Student: The target is an archaeal HEPN domain-containing protein, and the site mixes aromatic rings, prolines and a methionine with charges of both signs. How can a binder cover the greasy parts while satisfying the polar ones?

The target sequence is: MRTDEMARTYNDQAEARLDAAKSALEGGNHPFTIRLAQECVELSLKGALRLVGVEYPREHDVSAILSAVKERFPESFSNHLDKMGEISRDLARKRGPSMYGDEEEGVPPSELFQRTDAEKALSDAKYVHEKVGKVLQGFKREREG

The starting minibinder, of 85 residues, is: MSAEEALRRIAENLSLIRALREAARQGADVSFDDDDFDRHERIFRKQQALIASGLASEAEINRQMEYSATIQSALAFLYKKYVLN

The predicted pose of the binder on its target:
Amino acid sequence: MRTDEMARTYNDQAEARLDAAKSALEGGNHPFTIRLAQECVELSLKGALRLVGVEYPREHDVSAILSAVKERFPESFSNHLDKMGEISRDLARKRGPSMYGDEEEGVPPSELFQRTDAEKALSDAKYVHEKVGKVLQGFKREREG
Amino acid sequence: MSAEEALRRIAENLSLIRALREAARQGADVSFDDDDFDRHERIFRKQQALIASGLASEAEINRQMEYSATIQSALAFLYKKYVLN
């Protein structure tokens, strides 16, 4: 499978997660919305790494690797890396608690995360997914042109 | 909620985990890997043991169901999406 085909596969999977996150938000499952938003961001950013042929460890947050190879991307994408990195780190921290709460303190996920947290997570995931989608289109045009 | 009803719901969630593992083996993108499913199952089996002991109050049972409510909602959502469709 070519690297651009791999990147598109990840981006399609990320879009499915984004759609599922919207449904979870509308259904009032705010912690699950955050889990799905994290997956959207993770898949989007891993797709960007696949596009430029970079291997990454099995981690939920690949922002450090993206920063290290930022020169492989056009400026229109790399200008957003600081913000996308903040989003990725933040959602990775929330991934576990969104499903399991604070097990040691006995706090369920619904007490840690409210609708506003889920809305922010969804908005952040939309932003990252859009930026990666644009860089995928740009690479396609350059290869064809 | 009664212990009997809680145990029935926990058994139902364990059944959903089995169905989703099978869907994943057949190529469905169910969002959970084996480590996720193992952790979900461990939580439900721990709850099952506690509630089946007969020593948990109704308030304790309700708190247990609340701790796993996100997992239950996620399993139901994914089951509807990938097994029923």

Tutor: We can compare each new design with the best so far, which we call the reference. All structures and binding outcomes here are computed predictions, not measurements.

Student: What does I43A, in the binder's second helix, do?

Tutor: It scores below the reference. I43 rests against target Y100, while alanine makes no lasting contact, probably because it is too short to reach the ring.

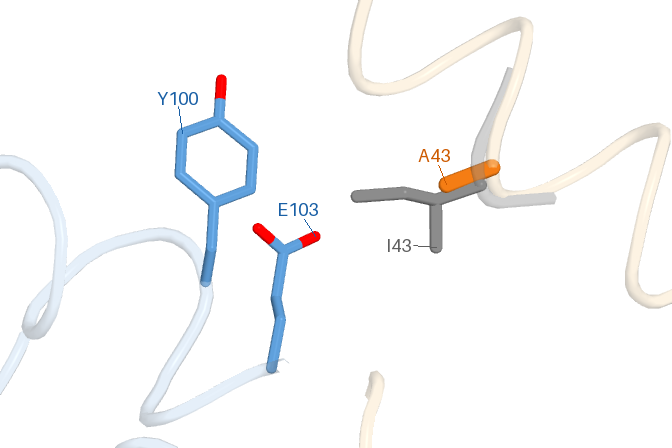
I43A is shown with the old side chain in gray, the new one in orange, and target Y100 and E103 in blue. Here and below, any dashes link polar atoms that lie close in one sampled model; the discussion ignores those that don't recur across predictions.

Student: What about D36V and I43L in helix 2, with I71V in helix 3?

Tutor: That design comes out far behind in the prediction. In the reference, D36 forms a salt bridge with target R35, and both isoleucines touch target Y100. The variant cannot be placed reliably, so neither the lost charge nor the altered shapes can be singled out.

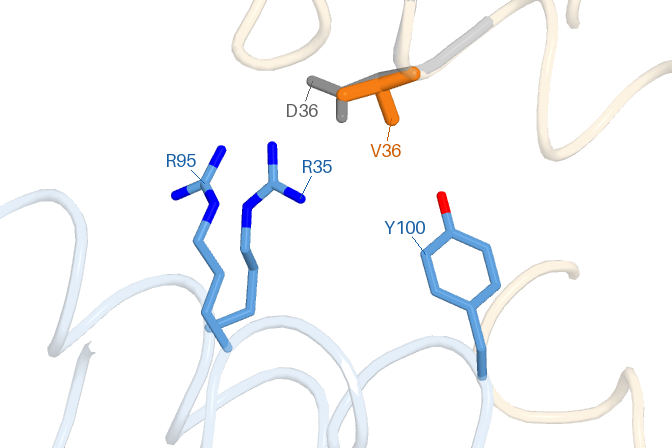
D36V is overlaid on the reference pose near target R35, R95 and Y100.

Student: And D29G, in the binder's loop, with D36S?

Tutor: The pair is predicted to diminish binding greatly. It removes the carboxylates that pair with target R17 and R35, and no dependable binding mode emerges. Lost attraction to those arginines is a plausible cause.

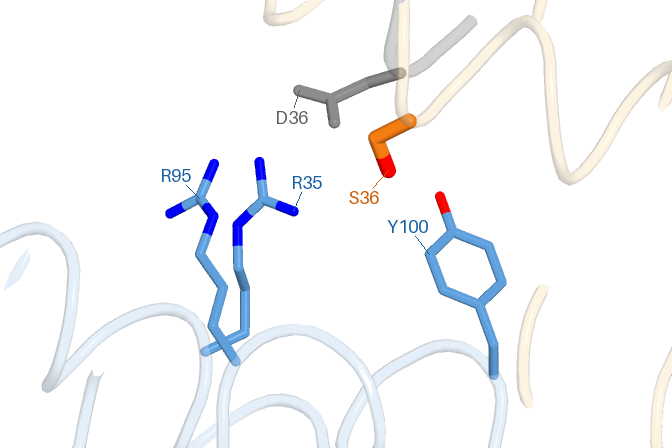
D36S is superimposed on the reference pose beside target R35, R95 and Y100.

Student: How does F77R, in helix 3, fare?

Tutor: It scores far below the reference. F77 lies against target A20, S23 and F32. The variant's position is uncertain, but this largely nonpolar patch probably offers little compensation for stripping water from a charged group.

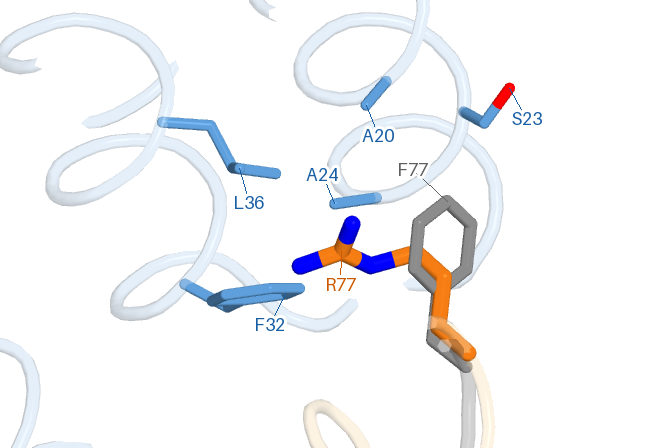
F77R is laid onto the reference pose among target A20, S23, F32 and L36.

Student: Suppose helix 3 takes E66D, Y67F and F77V together.

Tutor: The prediction hardly changes. E66 touches target P108 and hydrogen-bonds to S110; the shorter aspartate loses both contacts and sits near the like charge of target E111. F67 adds target E103 and V107 to the existing P108 contact, while V77 only grazes target F32. Gains and losses may cancel, and the ring at 77 appears dispensable in this combination.

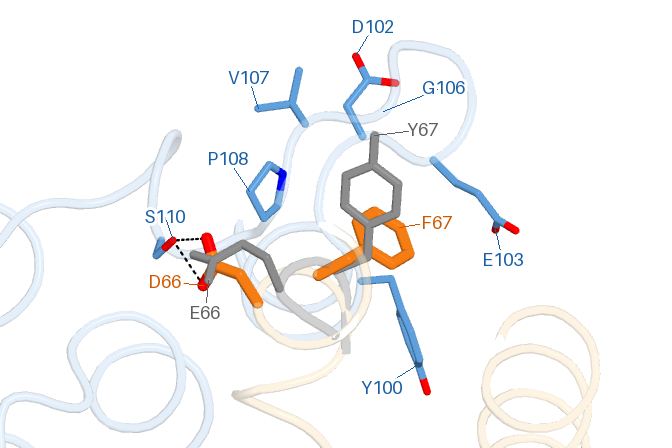
Y67F and E66D appear with target E103, V107, P108 and S110.

Student: What happens with binder mutations F32Q and R39Y?

Tutor: They are expected to reduce affinity sharply. The binder's loop residue F32 leans on target R35 and M99, while R39, in helix 2, touches target Y100 and pairs with E103. A hydrophobic ring and a positive charge disappear together, and without a trustworthy pose their effects remain unclear.

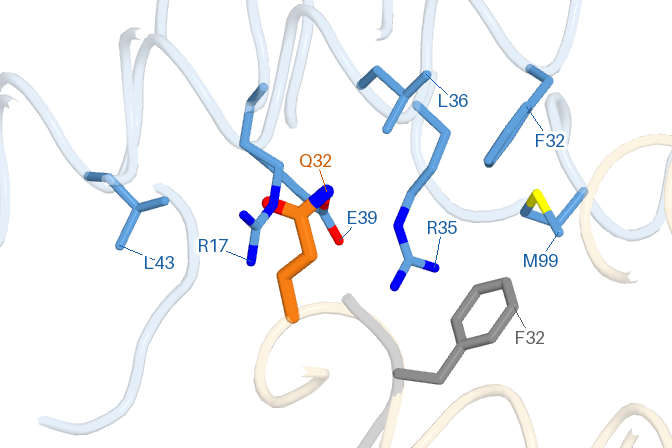
Binder F32Q is overlaid on the reference pose near target R35, L36 and M99.

Student: And A74D, in helix 3?

Tutor: It scores about level with the reference. Aspartate keeps alanine's contact with target F32 and adds a hydrogen bond to target N29. The binder shifts, gaining loop hydrogen bonds to target R95 and H60, but D36 loses its bridge to target R35 and F77 leaves target A20 and S23. It looks like an even trade.

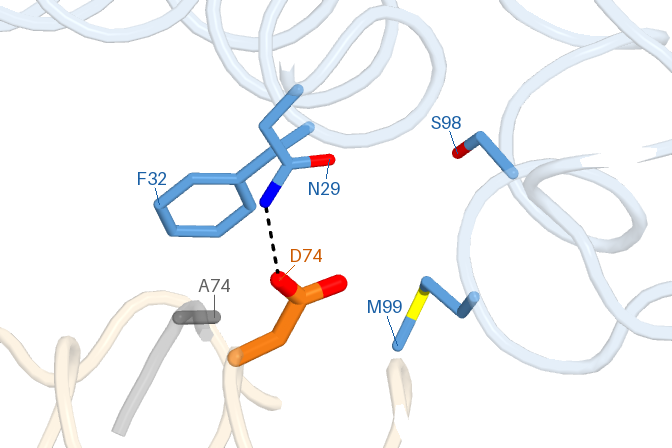
A74D is shown beside target N29, F32, S98 and M99.

Student: What about R39H with E66L?

Tutor: Predicted binding stays much the same. Histidine still lies against target Y100 and hydrogen-bonds to it and to E103, perhaps making up for the lost salt bridge. Leucine keeps the contact with target P108 but cannot hydrogen-bond to S110. The starting design remains the reference.

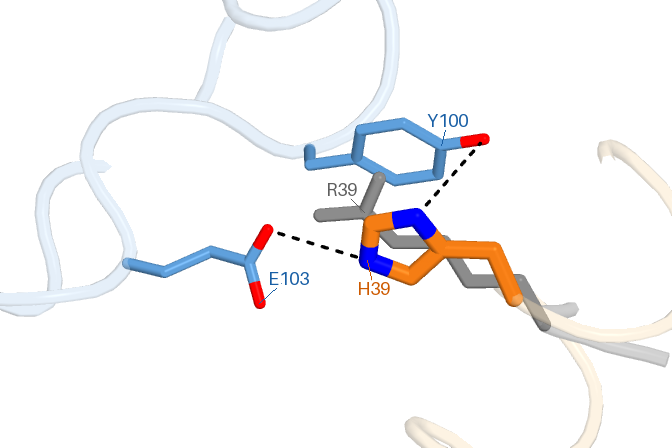
R39H appears with target Y100 and E103.

Student: What does Y67F do alone?

Tutor: It comes out ahead in the prediction and becomes the reference. Tyrosine touches target P108, whereas phenylalanine also reaches G106 and V107. Without the hydroxyl, the ring may settle more easily against this target loop. That suggests the accompanying mutations offset its benefit earlier.

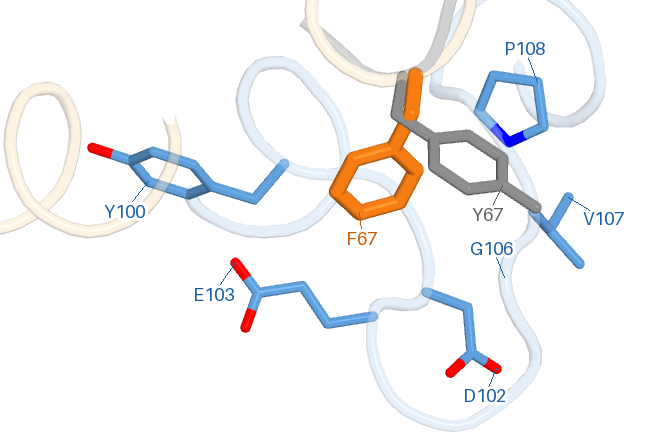
Y67F is shown next to target G106, V107 and P108.

Student: With F67 carried forward, what do R39E and T70G do?

Tutor: They score far below the reference. Binder position 39 still touches target Y100 but now puts a negative charge by target E103, which pairs with binder K46 instead. In helix 3, glycine loses threonine's contacts with target F32, M99 and P109. Repulsion, lost packing and a less stable helix could all contribute.

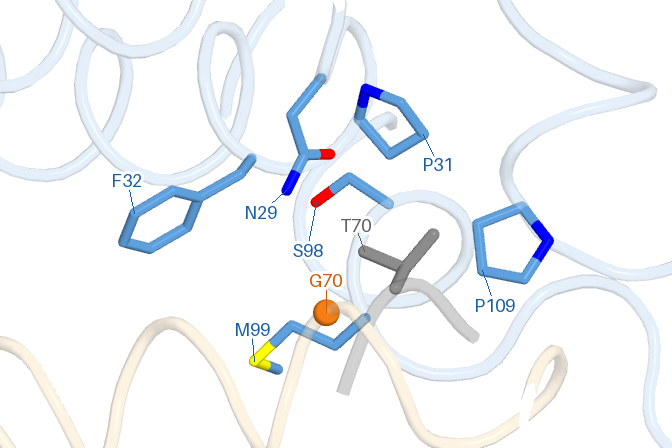
T70G is shown among target F32, S98, M99 and P109.

Student: How about D36Y and H40V, both in helix 2?

Tutor: A large reduction in affinity is expected. Y36 hydrogen-bonds to target R35 and contacts M99 and Y100, but the salt bridge is gone. V40 touches target Y100 without histidine's hydrogen bond. The pose also shifts, and binder S31 loses its hydrogen bond to target E39. The added bulk apparently cannot replace the original polar arrangement.

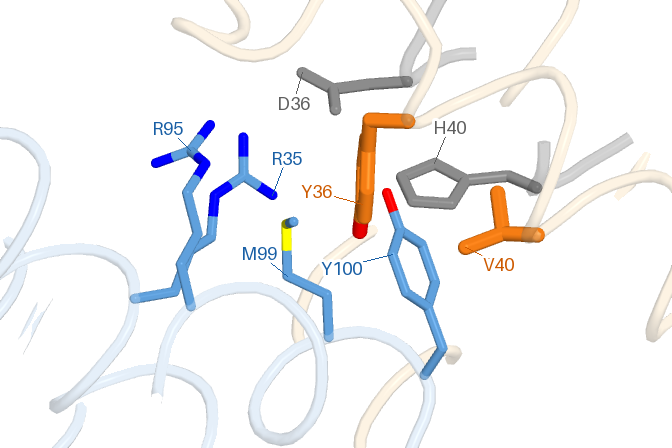
D36Y and H40V appear with target R35, R95, M99 and Y100.

Student: And T70Y by itself?

Tutor: It falls far behind in the prediction. Tyrosine keeps target M99 and P109, loses target F32, and gains a backbone hydrogen bond with target N29. Binder R63 also loses its hydrogen bond to the backbone of target G106. The ring may be too large here, though these contacts do not fully explain so steep a drop.

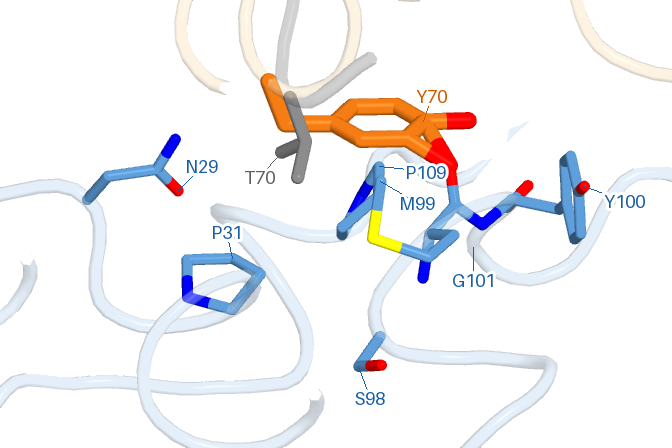
T70Y is shown near target N29, M99 and P109.

Student: What follows from D29Q, D36Y and F67R?

Tutor: Together they are predicted to diminish binding severely. The acidic partners of target R17 and R35 are removed, and a charge replaces the ring against target G106, V107 and P108. No reliable complex emerges, and any of these mutations could be responsible.

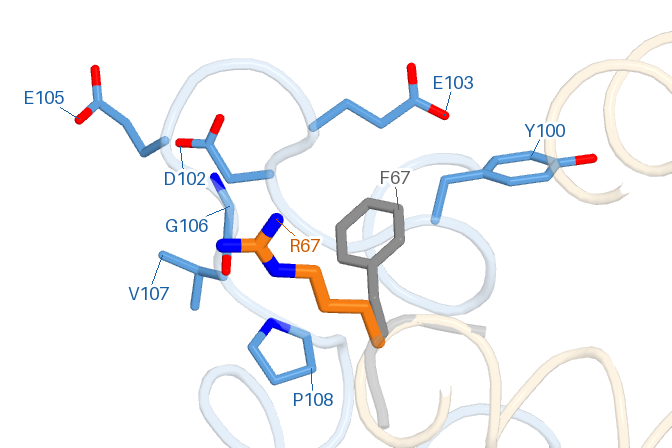
F67R is superimposed on the reference pose by target G106, V107 and P108.

Student: What about A28H in the loop, with A74S and L78Q in helix 3?

Tutor: This design scores above the reference and replaces it. Position 28 makes no lasting contact before or after. A74 and L78 both rest on target F32; now S74 brushes target F32, E39 and M99, and Q78 brushes target R17 and E39. Elsewhere, binder D33 pairs with target R58 and T70 hydrogen-bonds to the backbone of target S98, while D29 loses its bridge to target R17. The gain may come from this rearrangement, but no single mutation can take credit.

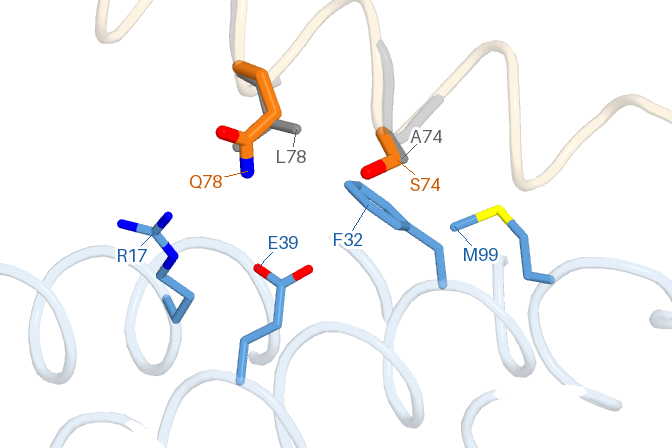
A74S and L78Q are shown near target R17, F32, E39 and M99, with the old binder laid onto the new pose.

Student: From there, what do R39K and K81L do?

Tutor: They are predicted to boost binding, and both are kept. K39 preserves the contact with target Y100 and the bridge to E103. In helix 3, K81 lies against the like charge of target R17, whereas leucine lightly touches target A16 and R17, plausibly relieving repulsion. Binder D36 also gains a bridge to target R95 as D33 loses its bridge to R58. The two mutations' shares are unknown.

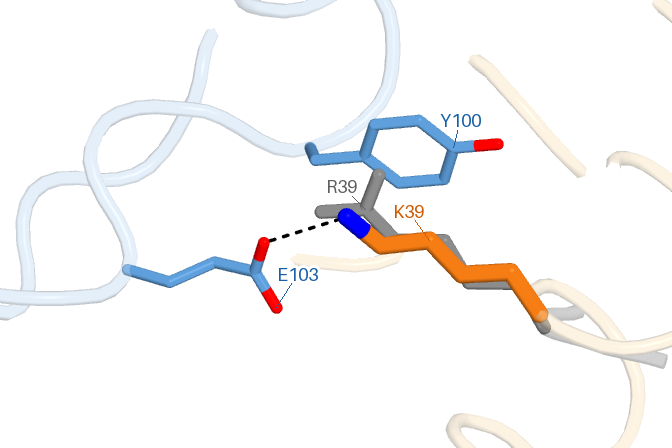
R39K is shown beside target Y100 and E103.

Student: And Q78K?

Tutor: Expected affinity is essentially unchanged, so Q78 stays. Glutamine only skims target R17 and E39. Lysine forms a salt bridge with that glutamate but approaches the positive arginine, and binder S31 loses hydrogen bonds to target R35 and E39. Those costs may cancel the new bridge.

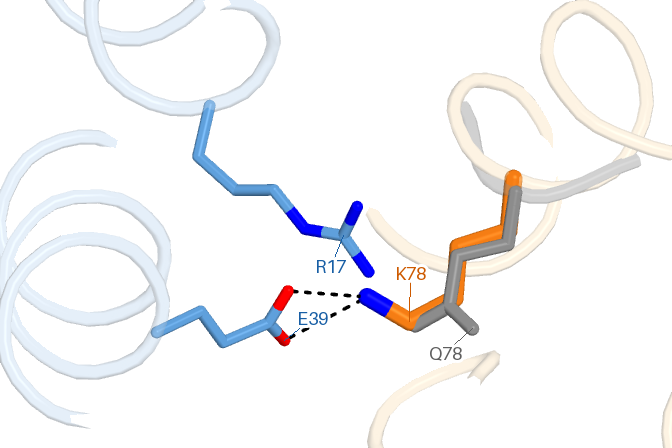
Q78K appears with target R17 and E39.

Student: Which design is best overall?

Tutor: The one carrying A28H, R39K, Y67F, A74S, L78Q and K81L. It scores far above the start, and its interface is predicted with confidence.

Its sequence is: MSAEEALRRIAENLSLIRALREAARQGHDVSFDDDDFDKHERIFRKQQALIASGLASEAEINRQMEFSATIQSSLAFQYKLYVLN

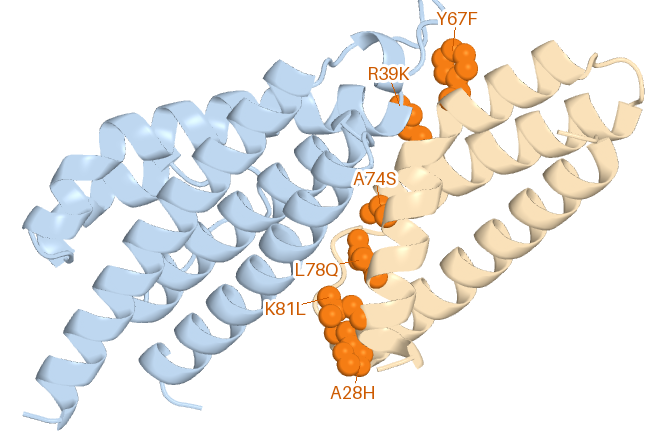
The final complex shows the target in pale blue and the binder in pale orange, with side chains that differ from the start as orange spheres.

Student: So what does this target want from a binder?

Tutor: The predictions favor nonpolar cover over target M99, Y100 and the loop around P108. On the binder, that means I43 and I71 against the tyrosine, H40 hydrogen-bonding to it, and phenylalanine at 67 against the loop. Position 70 suits a compact threonine, and position 77 a hydrophobic side chain facing target F32.

Around that core, they favor a positive or hydrogen-bonding residue at binder 39 for target E103, and S31 bonding to target E39 and nearby arginines. Aspartate at 36, paired with target R35 or R95, seems worth keeping: every design replacing it falls far behind, though always with other mutations present. A neutral residue at 81 appears to suit target R17.

They disfavor alanine at 43, tyrosine at 70 and arginine at 77. Added contacts alone do not ensure better predicted binding, especially when existing hydrogen bonds or salt bridges are lost in exchange.